# Substitutions in a nanobody designed against a Campylobacterales copper-binding protein

The target is a copper-binding protein from Campylobacterales, or possibly one domain of it.

Target sequence: MKSKILSTMCMGLLAVTPMVSGMEMSGENHVHPKSTVVSENTVHATGTIKAIAENHESVRIFHNPIPELRWSSMLMPFDVMDHELTHPLSVGDRVEFEFIQKDGKNIIVRMKKQ

Starting nanobody, numbered sequentially along the chain: QVQLVESGGALVQPGGSLRLSCAASGFTLSSYSMRWYRQAPGKEREWVAYISYTDGATSYEDSVKGRFTISRDDARNTVYLQMNSLKPEDTAVYYCAKLPKWRTEDNLGSWGQGTQVTVSS

Computed backbone of the complex, before any changes:
């Protein structure tokens, strides 16, 4: 229900009917902003979209240097967590994005056109 | 050769509805995801809607969610965009597109010539 997944604790929110028992408050944290964020392990980056897969599961980005990982600029493939992130984008767009590294893959969790 | 021909654009009043069609030829529609884009005067072309060829999943740009519905009829090789609750901001030339498996600088896909939608009182 509210926010605990495989280790989910309290708090997740989902579809919401019977929308109501509501108790929102708070004393606690856990706000909906978290329903999408994988925050503490994310890496911030910028770059230029060079290719977009038709199935929306991956893009190739020529990213700017990422000092946090000691990466120089490079054309790299990135998987995309939510394929809706790629629908508004075009090849050639400059983007700001955040990704996680999981199972040897770089997976974008947030992206927007600059 | 691939051809996409959009039709159904018209002048309508705010709140009205239109159904756009995109007749495809030269390829098998059932093998490709399809998209609608639009371009208002003086603006860049923007994505509007998507429909997957594998499972029919759809996705929409935020400003049209709940108002527009993309659909496909693979037997007639045609894609549709049902547009309801039209607003002046929806005024644009609407294009359908067949995108390649990888879009790159050298292959941006195939596009129709567009159909004009004007929403004005």
């Amino acid at each position: 229900m509210k926010s605990k997944i495989l280790s989910t604790m309290c708090m997740g929110l989902l579809a919401v009917t019977p929308m109501v028992s509501g108790m929102e408050m708070s004393g606690e944290n856990h706000v909906h902003p978290k329903s999408t964020v994988v925050s503490e392990n994310t890496v911030h980056a910028t770059g230029t979209i060079k290719a977009i897969a038709e199935n929306h599961e991956s893009v190739r980005i020529f990213h700017n240097p990422i000092p946090e990982l000691r990466w120089s600029s490079m054309l790299m493939p990135f998987d995309v967590m939510d394929h809706e992130l790629t629908h508004p984008l075009s090849v050639g767009d400059r983007v700001e994005f955040e990704f996680i590294q999981k199972d040897g893959k770089n997976i974008i969790v947030r992206m927007k056109k600059q | 050769q691939v051809q996409l021909v959009e039709s159904g654009g018209a002048l309508v009043q705010p709140g009205g509805s239109l159904r756009l069609s995109c007749a495809a030829s030269g390829f098998t529609l059932s093998s490709y995801s399809m998209r609608w884009y639009r371009q208002a005067p003086g603006k860049e072309r923007e994505w509007v809607a998507y429909i997957s060829y594998t499972d029919g999943a759809t996705s929409y740009e935020d400003s049209v969610k709940g108002r527009f519905t993309i659909s496909r009829d693979d037997a007639r090789n045609t894609v549709y965009l049902q547009m309801n609750s039209l607003k002046p901001e929806d005024t644009a030339v609407y294009y359908c597109a067949k995108l390649p498996k990888w879009r790159t600088e050298d292959n941006l896909g195939s596009w129709g010539q567009g159909t004009q939608v004007t929403v004005s009182s």

All structures and effects on binding described here are computed, so they are plausible estimates and not measurements.

1. The first round applies S33R+R35S+W102L to the starting design. The nanobody's Ser33 hydrogen-bonds to target Glu54, its Arg35 to target His56 and His87, and its Trp102 lies across target Ala51, Ile52, Ala53, Ser58, Val59 and Arg60. The combination is predicted to diminish binding greatly. No reliable bound arrangement emerges, and the loss cannot be assigned to any one substitution. The starting design remains the parent, the best variant so far on which the next is built.

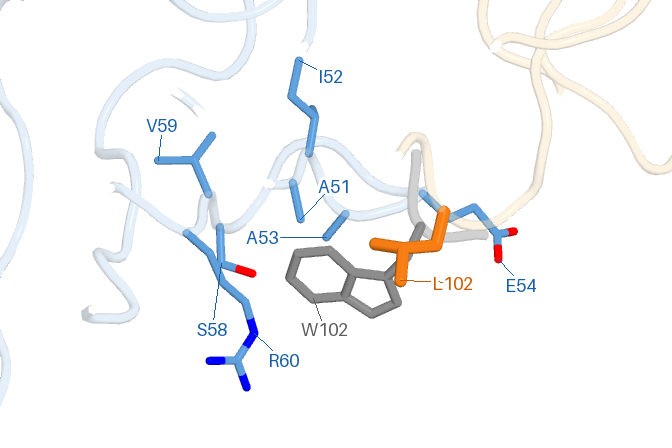
W102L is shown by target Ala51 to Glu54 and Ser58 to Arg60, with the old side chain gray, the new one orange and target residues blue. Throughout, dashed lines are the polar contacts of just the one model drawn; the description keeps to bonds found in a majority of the models.

2. R35L alone replaces the CDR1 arginine that hydrogen-bonds to target His56 and His87 and rests against the former. The modelled interaction gets much weaker, and the variant cannot be placed with confidence. Leucine is shorter and has no polar tip, so it probably cannot engage the histidines as arginine does.

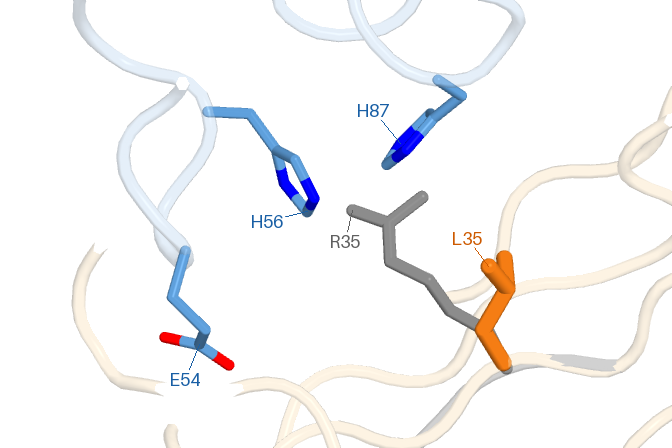
R35L is laid onto the parent's pose, beside target Glu54, His56 and His87.

3. K101D reverses the charge of a CDR3 residue whose backbone hydrogen-bonds to the backbone of target Glu54. The substitution is computed to be highly unfavorable, leaving the binding geometry uncertain. Aspartate could in principle make the same backbone bond, so a likelier cause is repulsion between its carboxylate and that of the target glutamate.

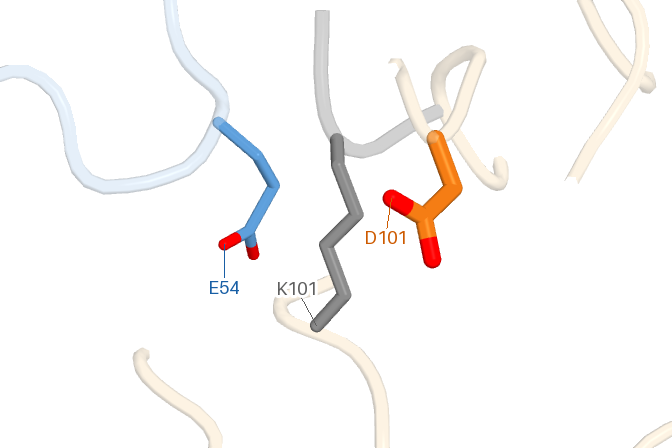
K101D is superimposed on the parent's pose, next to target Glu54.

4. Y50N puts a small amide in place of the CDR2 ring that leans on target His87. The change is predicted to be harmless but brings no gain, and the parent is kept. Asn50 only grazes target His56. Meanwhile, the nanobody's Arg35 shifts its packing from target His56 to His87, its Ser59 moves its hydrogen bond from target Glu84 to His87, and its Leu108 settles against target Val91. These adjustments may compensate for the missing ring.

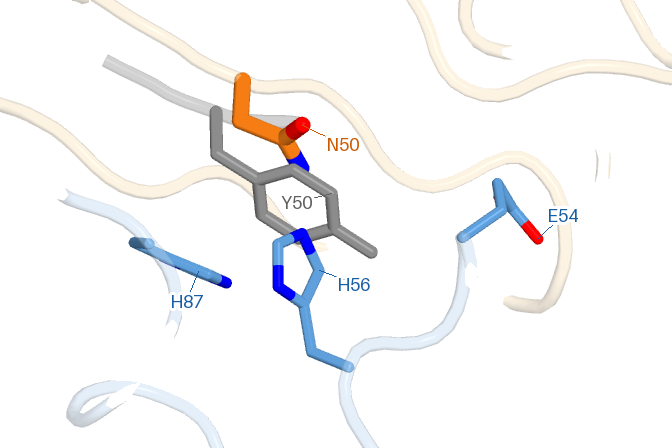
Y50N is shown with target Glu54, His56 and His87.

5. L108H alters a CDR3 leucine in marginal contact with target Val91. It is predicted to be harmful, and the complex is no longer well defined. A nonpolar side chain may suit the neighborhood of the valine better than a polar imidazole, although so light a contact explains the result only in part.

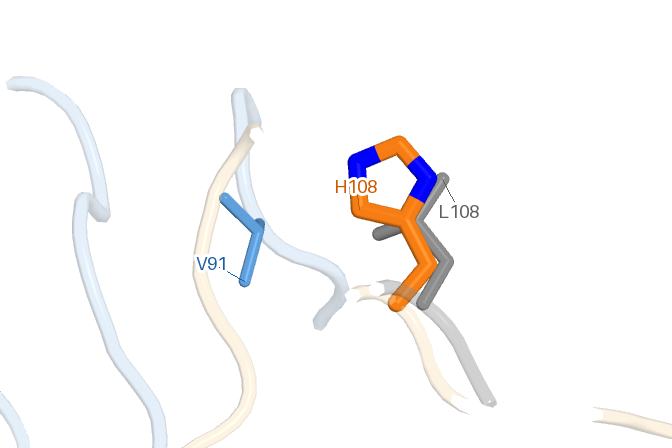
L108H appears beside target Val91.

6. S59Y enlarges a CDR2 serine that hydrogen-bonds to target Glu84 and sits against target His87. The modelled interaction gets much stronger, and this variant becomes the parent. Tyr59 keeps the His87 contact and hydrogen-bonds to target His83 instead of Glu84. Elsewhere in the nanobody, Tyr50 gains a bond to the backbone of target Glu54 and Leu108 closes against target Val91, while Ser33 loses its backbone bond to Glu54 and Arg35 its packing against target His56. The benefit may come from this wider resettling as much as from the tyrosine's own contacts.

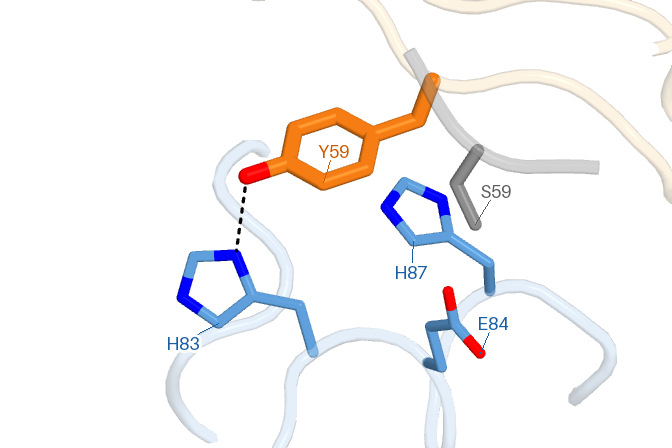
S59Y is shown with target His83, Glu84 and His87.

7. A57R introduces a long, positive side chain at a CDR2 position that has no persistent contact with the target. The modelled interaction is essentially unchanged, so the parent keeps Ala57. Arg57 does form a salt bridge with target Glu57. The attraction may be offset by the cost of desolvating the charges and ordering a flexible side chain.

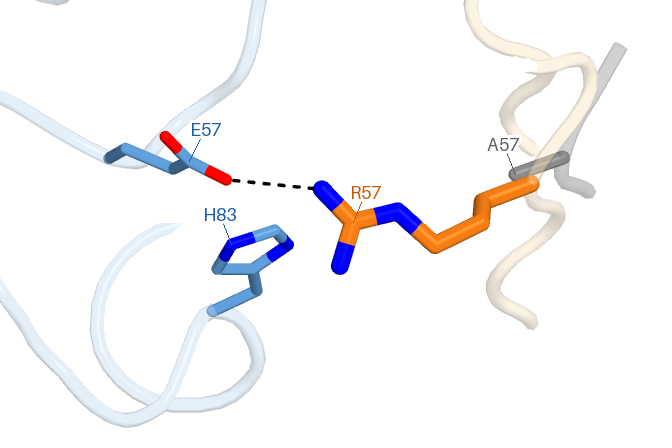
A57R is drawn with target Glu57 and His83.

8. R35E+Y50N+P100N alters all three CDRs. In the parent, Arg35 hydrogen-bonds to target His56 and His87, Tyr50 lies against both histidines and bonds to the backbone of target Glu54, and Pro100 just brushes that glutamate. The set is computed to be strongly unfavorable and yields no dependable pose. Losing Arg35 is a plausible contributor, given round 2, but the individual effects are not separated here.

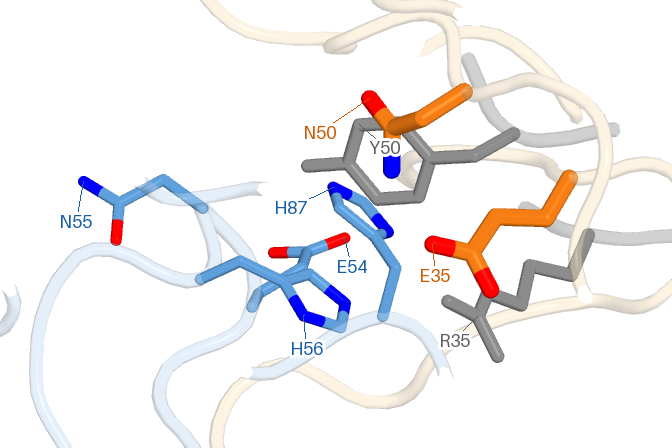
Y50N and R35E are shown among target Glu54, Asn55, His56 and His87.

9. R103Y replaces a CDR3 arginine that pairs backbone to backbone with target Ile52, packs against it and hydrogen-bonds to target His56. The substitution is predicted to diminish binding sharply. Tyr103 nevertheless retains each of these interactions, so the contacts do not explain the loss. Arginine's charge or flexibility may matter in a way they do not reveal.

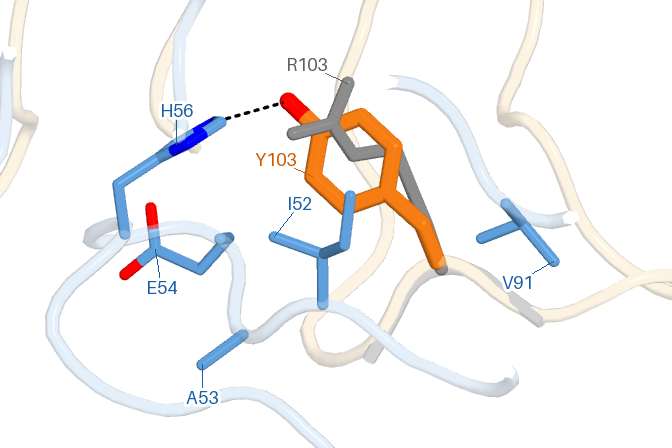
R103Y is shown with target Ile52, Ala53, Glu54, His56 and Val91.

10. R103H places a smaller ring at the same position, where the parent's arginine engages target Ile52 and His56. The modelled interaction becomes far weaker, this time without a trustworthy bound structure. Histidine and tyrosine both have rigid, largely uncharged rings, which suggests that the site prefers a flexible or positive side chain.

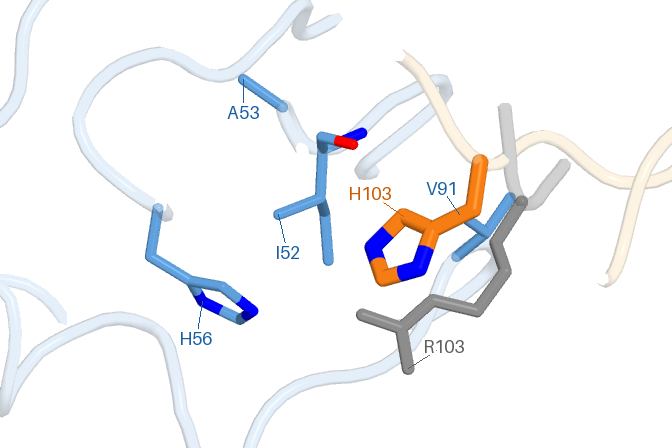
R103H appears with target Ile52, Ala53, His56 and Val91.

11. W102R exchanges the CDR3 tryptophan that covers the target's strand segments Ala51 to Ala53 and Ser58 to Arg60. It is predicted to be very harmful, and the nanobody's placement becomes uncertain. Arginine probably cannot reproduce the broad nonpolar face of the indole, and it would bring a positive charge close to target Arg60.

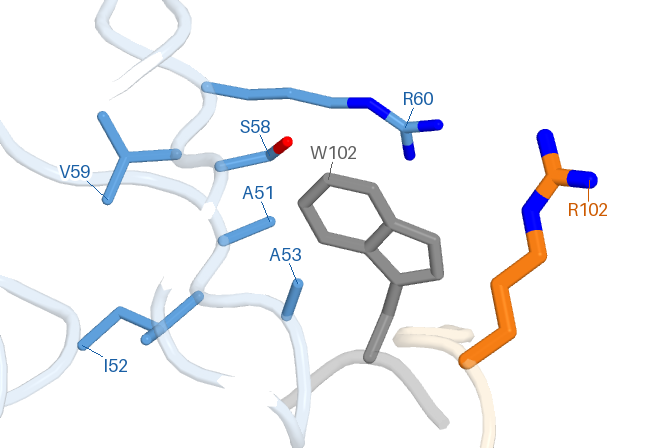
W102R is laid onto the parent's pose, over target Ala51 to Ala53 and Ser58 to Arg60.

12. W102Y substitutes another aromatic residue for the tryptophan spanning those two target segments. The change is computed to be highly unfavorable, and no convincing complex results. Aromatic character alone thus appears insufficient. The single ring of tyrosine may be too small, or its hydroxyl too polar, for the surface that the indole covers.

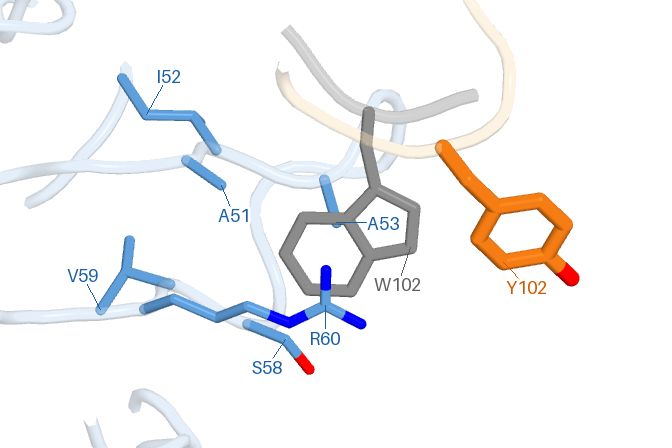
W102Y is superimposed on the parent's pose, with target Ala51 to Ala53 and Ser58 to Arg60.

13. Y59N shortens the CDR2 residue that hydrogen-bonds to target His83 and rests on target His87. It is predicted to boost binding, and the variant becomes the parent. Asn59 stays against His87 but gives up the bond to His83, so neither that bond nor an aromatic ring seems necessary here. No new contact accounts for the improvement.

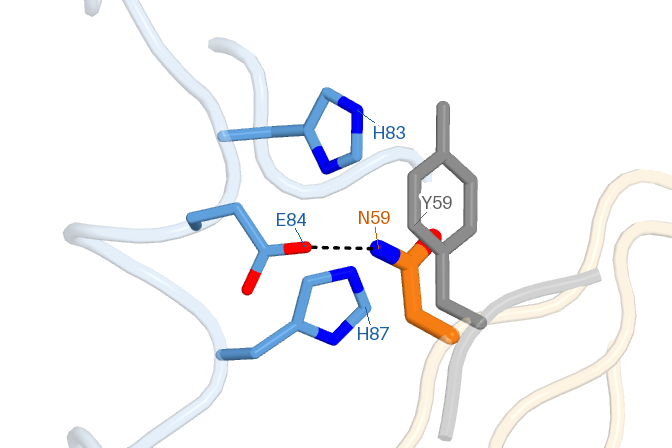
Y59N is drawn beside target His83, Glu84 and His87.

14. T54K+A57R+N59S changes three CDR2 residues, of which Thr54 and Ala57 make no lasting target contact and Asn59 lies against target His87. Together they are predicted to be helpful, and all are carried forward. Arg57 forms a salt bridge with target Glu57, bonds to the backbone of target Asn55 and packs against target His83. Ser59 bonds to target Glu84 and keeps the His87 contact, while Lys54 finds no steady partner. The nanobody's Arg35 loses its bonds to the side chains of target His56 and His87, and its Lys65 loses a salt bridge to Glu84. Since A57R made no difference alongside Tyr59, a smaller neighbor may let the arginine fit better, but Lys54 could also contribute through longer-range attraction to the target's glutamates.

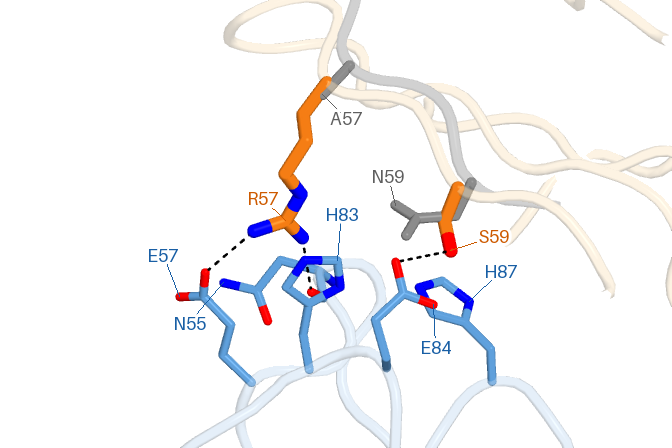
N59S and A57R are shown with target Asn55, Glu57, His83, Glu84 and His87.

15. Y50R+R103K+E105D spans CDR2 and CDR3. The parent's Tyr50 contacts target Glu54, His56 and His87, its Arg103 bonds to target Ile52 and His56, and its Glu105 skims target Lys50 and Val91. The modelled interaction gets much weaker, with no well-determined pose. Although two of the substitutions preserve charge, both shorten a side chain, so the loss cannot be attributed to Y50R alone.

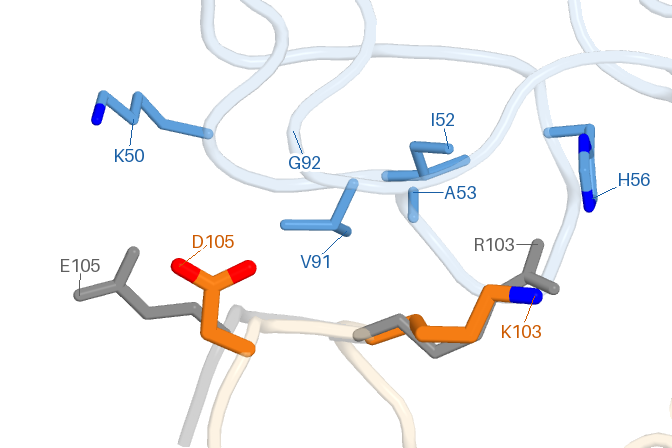
R103K and E105D appear with target Lys50, Ile52, Ala53, His56, Val91 and Gly92.

16. W102M puts a flexible, nonpolar chain in place of the indole lying over target Ala51 to Ala53 and Ser58 to Arg60. The substitution is computed to be unfavorable. Met102 still touches the first segment but no longer reaches the second. Taken with the arginine and tyrosine variants, this suggests that a hydrophobic chain preserves part of the fit, whereas covering both segments takes the breadth of tryptophan.

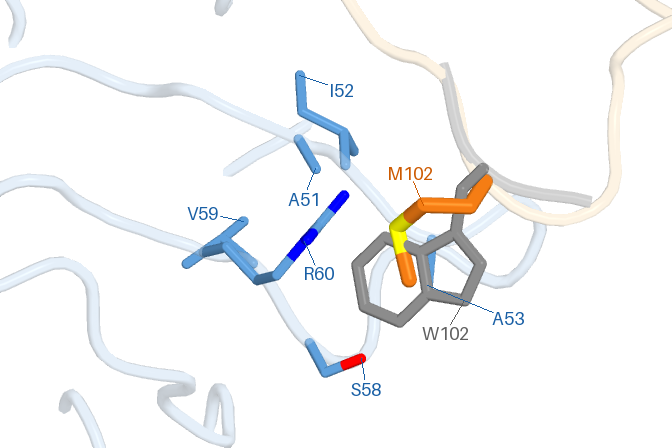
W102M is shown against target Ala51 to Ala53 and Ser58 to Arg60.

17. R103I installs a branched, nonpolar residue where the parent's arginine bonds to the backbone of target Ile52 and to target His56. It is predicted to diminish binding. Ile103 keeps the backbone pairing and packs against Ile52, but loses the His56 bond. The nanobody's Arg35 trades its bond to the backbone of target His87 for bonds to both histidine side chains, while its Tyr53 and Leu108 lose their packing against target Glu54 and Val91, respectively. As with the rings tried here, the missing reach or charge of arginine may be responsible.

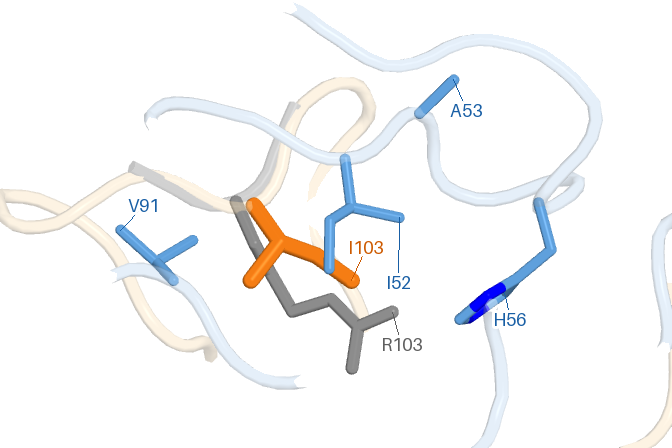
R103I is drawn with target Ile52, Ala53, His56 and Val91.

18. S59R replaces the serine that hydrogen-bonds to target Glu84 and touches target His87. The substitution is predicted to be very harmful, and the parent is retained. Arg59 nonetheless forms a salt bridge with Glu84, bonds to target His83 and lies against both His83 and His87. The nanobody's Arg35 regains its bonds to target His56 and His87, and its Lys65 the salt bridge to Glu84, but its Arg57 loses the bond to the backbone of target Asn55. The contacts hardly explain so large a loss, although the neighboring Arg57 and Arg59 may crowd or repel each other.

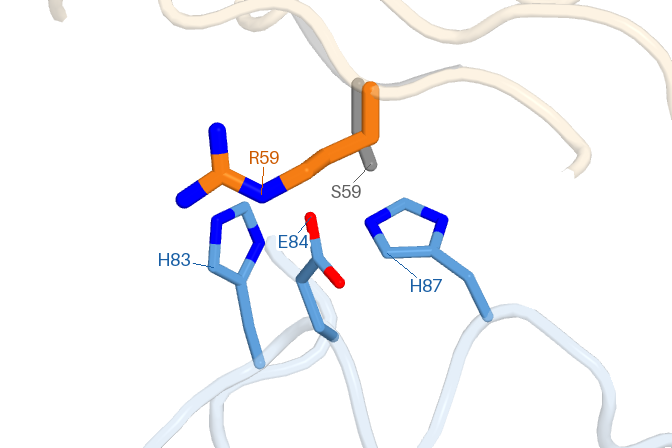
S59R is shown beside target His83, Glu84 and His87.

The best design overall is that of round 14. Because position 59 has returned to serine, it differs from the start only by T54K+A57R. Its modelled interaction is much stronger than that of the starting design, and its interface is predicted with confidence.

Final nanobody sequence: QVQLVESGGALVQPGGSLRLSCAASGFTLSSYSMRWYRQAPGKEREWVAYISYKDGRTSYEDSVKGRFTISRDDARNTVYLQMNSLKPEDTAVYYCAKLPKWRTEDNLGSWGQGTQVTVSS

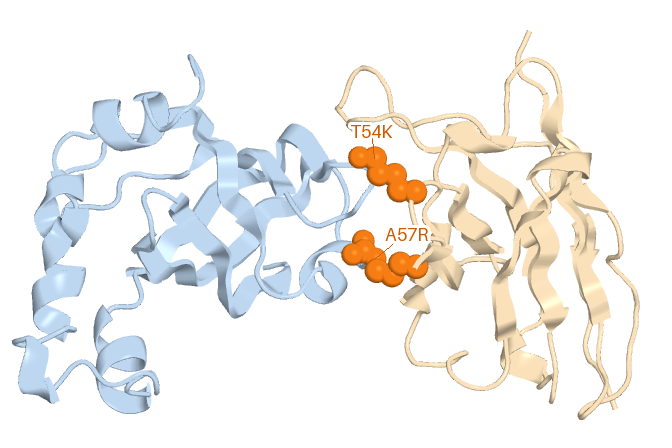
The whole final complex is shown with the target pale blue, the nanobody pale orange and the side chains that differ from the start as orange spheres.

Against this target, the predictions favor a CDR3 that lies along the strand residues Ala51 to Ala53 and the adjoining Glu54. Nanobody position 102 is best served by tryptophan, which also reaches target Ser58 to Arg60. On either side of it, Lys101 and Arg103 pair with the target backbone, yet their side chains matter too, and long, positive ones fare best among those tried. Arginine is also preferred to leucine at nanobody position 35, near target His56 and His87, and leucine to histidine at position 108, beside target Val91.

Around the target's Glu54 to Glu57 loop and its helical His83, Glu84 and His87, the favored CDR2 combines Lys54 with an Arg57 that reaches both regions and a small, polar Ser59. The nanobody's Ser33, Trp47, Tyr50 and Tyr53 add supporting contacts, although asparagine is tolerated at position 50 in the starting design. Position 59 accepts several uncharged polar residues, and its preference may depend on its neighbors.

The predictions argue against an acidic residue at nanobody position 101, a smaller or charged one at 102, a ring or branched chain at 103, and arginines at both 57 and 59. They also caution against judging a substitution by its contacts alone, since an added salt bridge can accompany an unchanged or much weaker modelled interaction.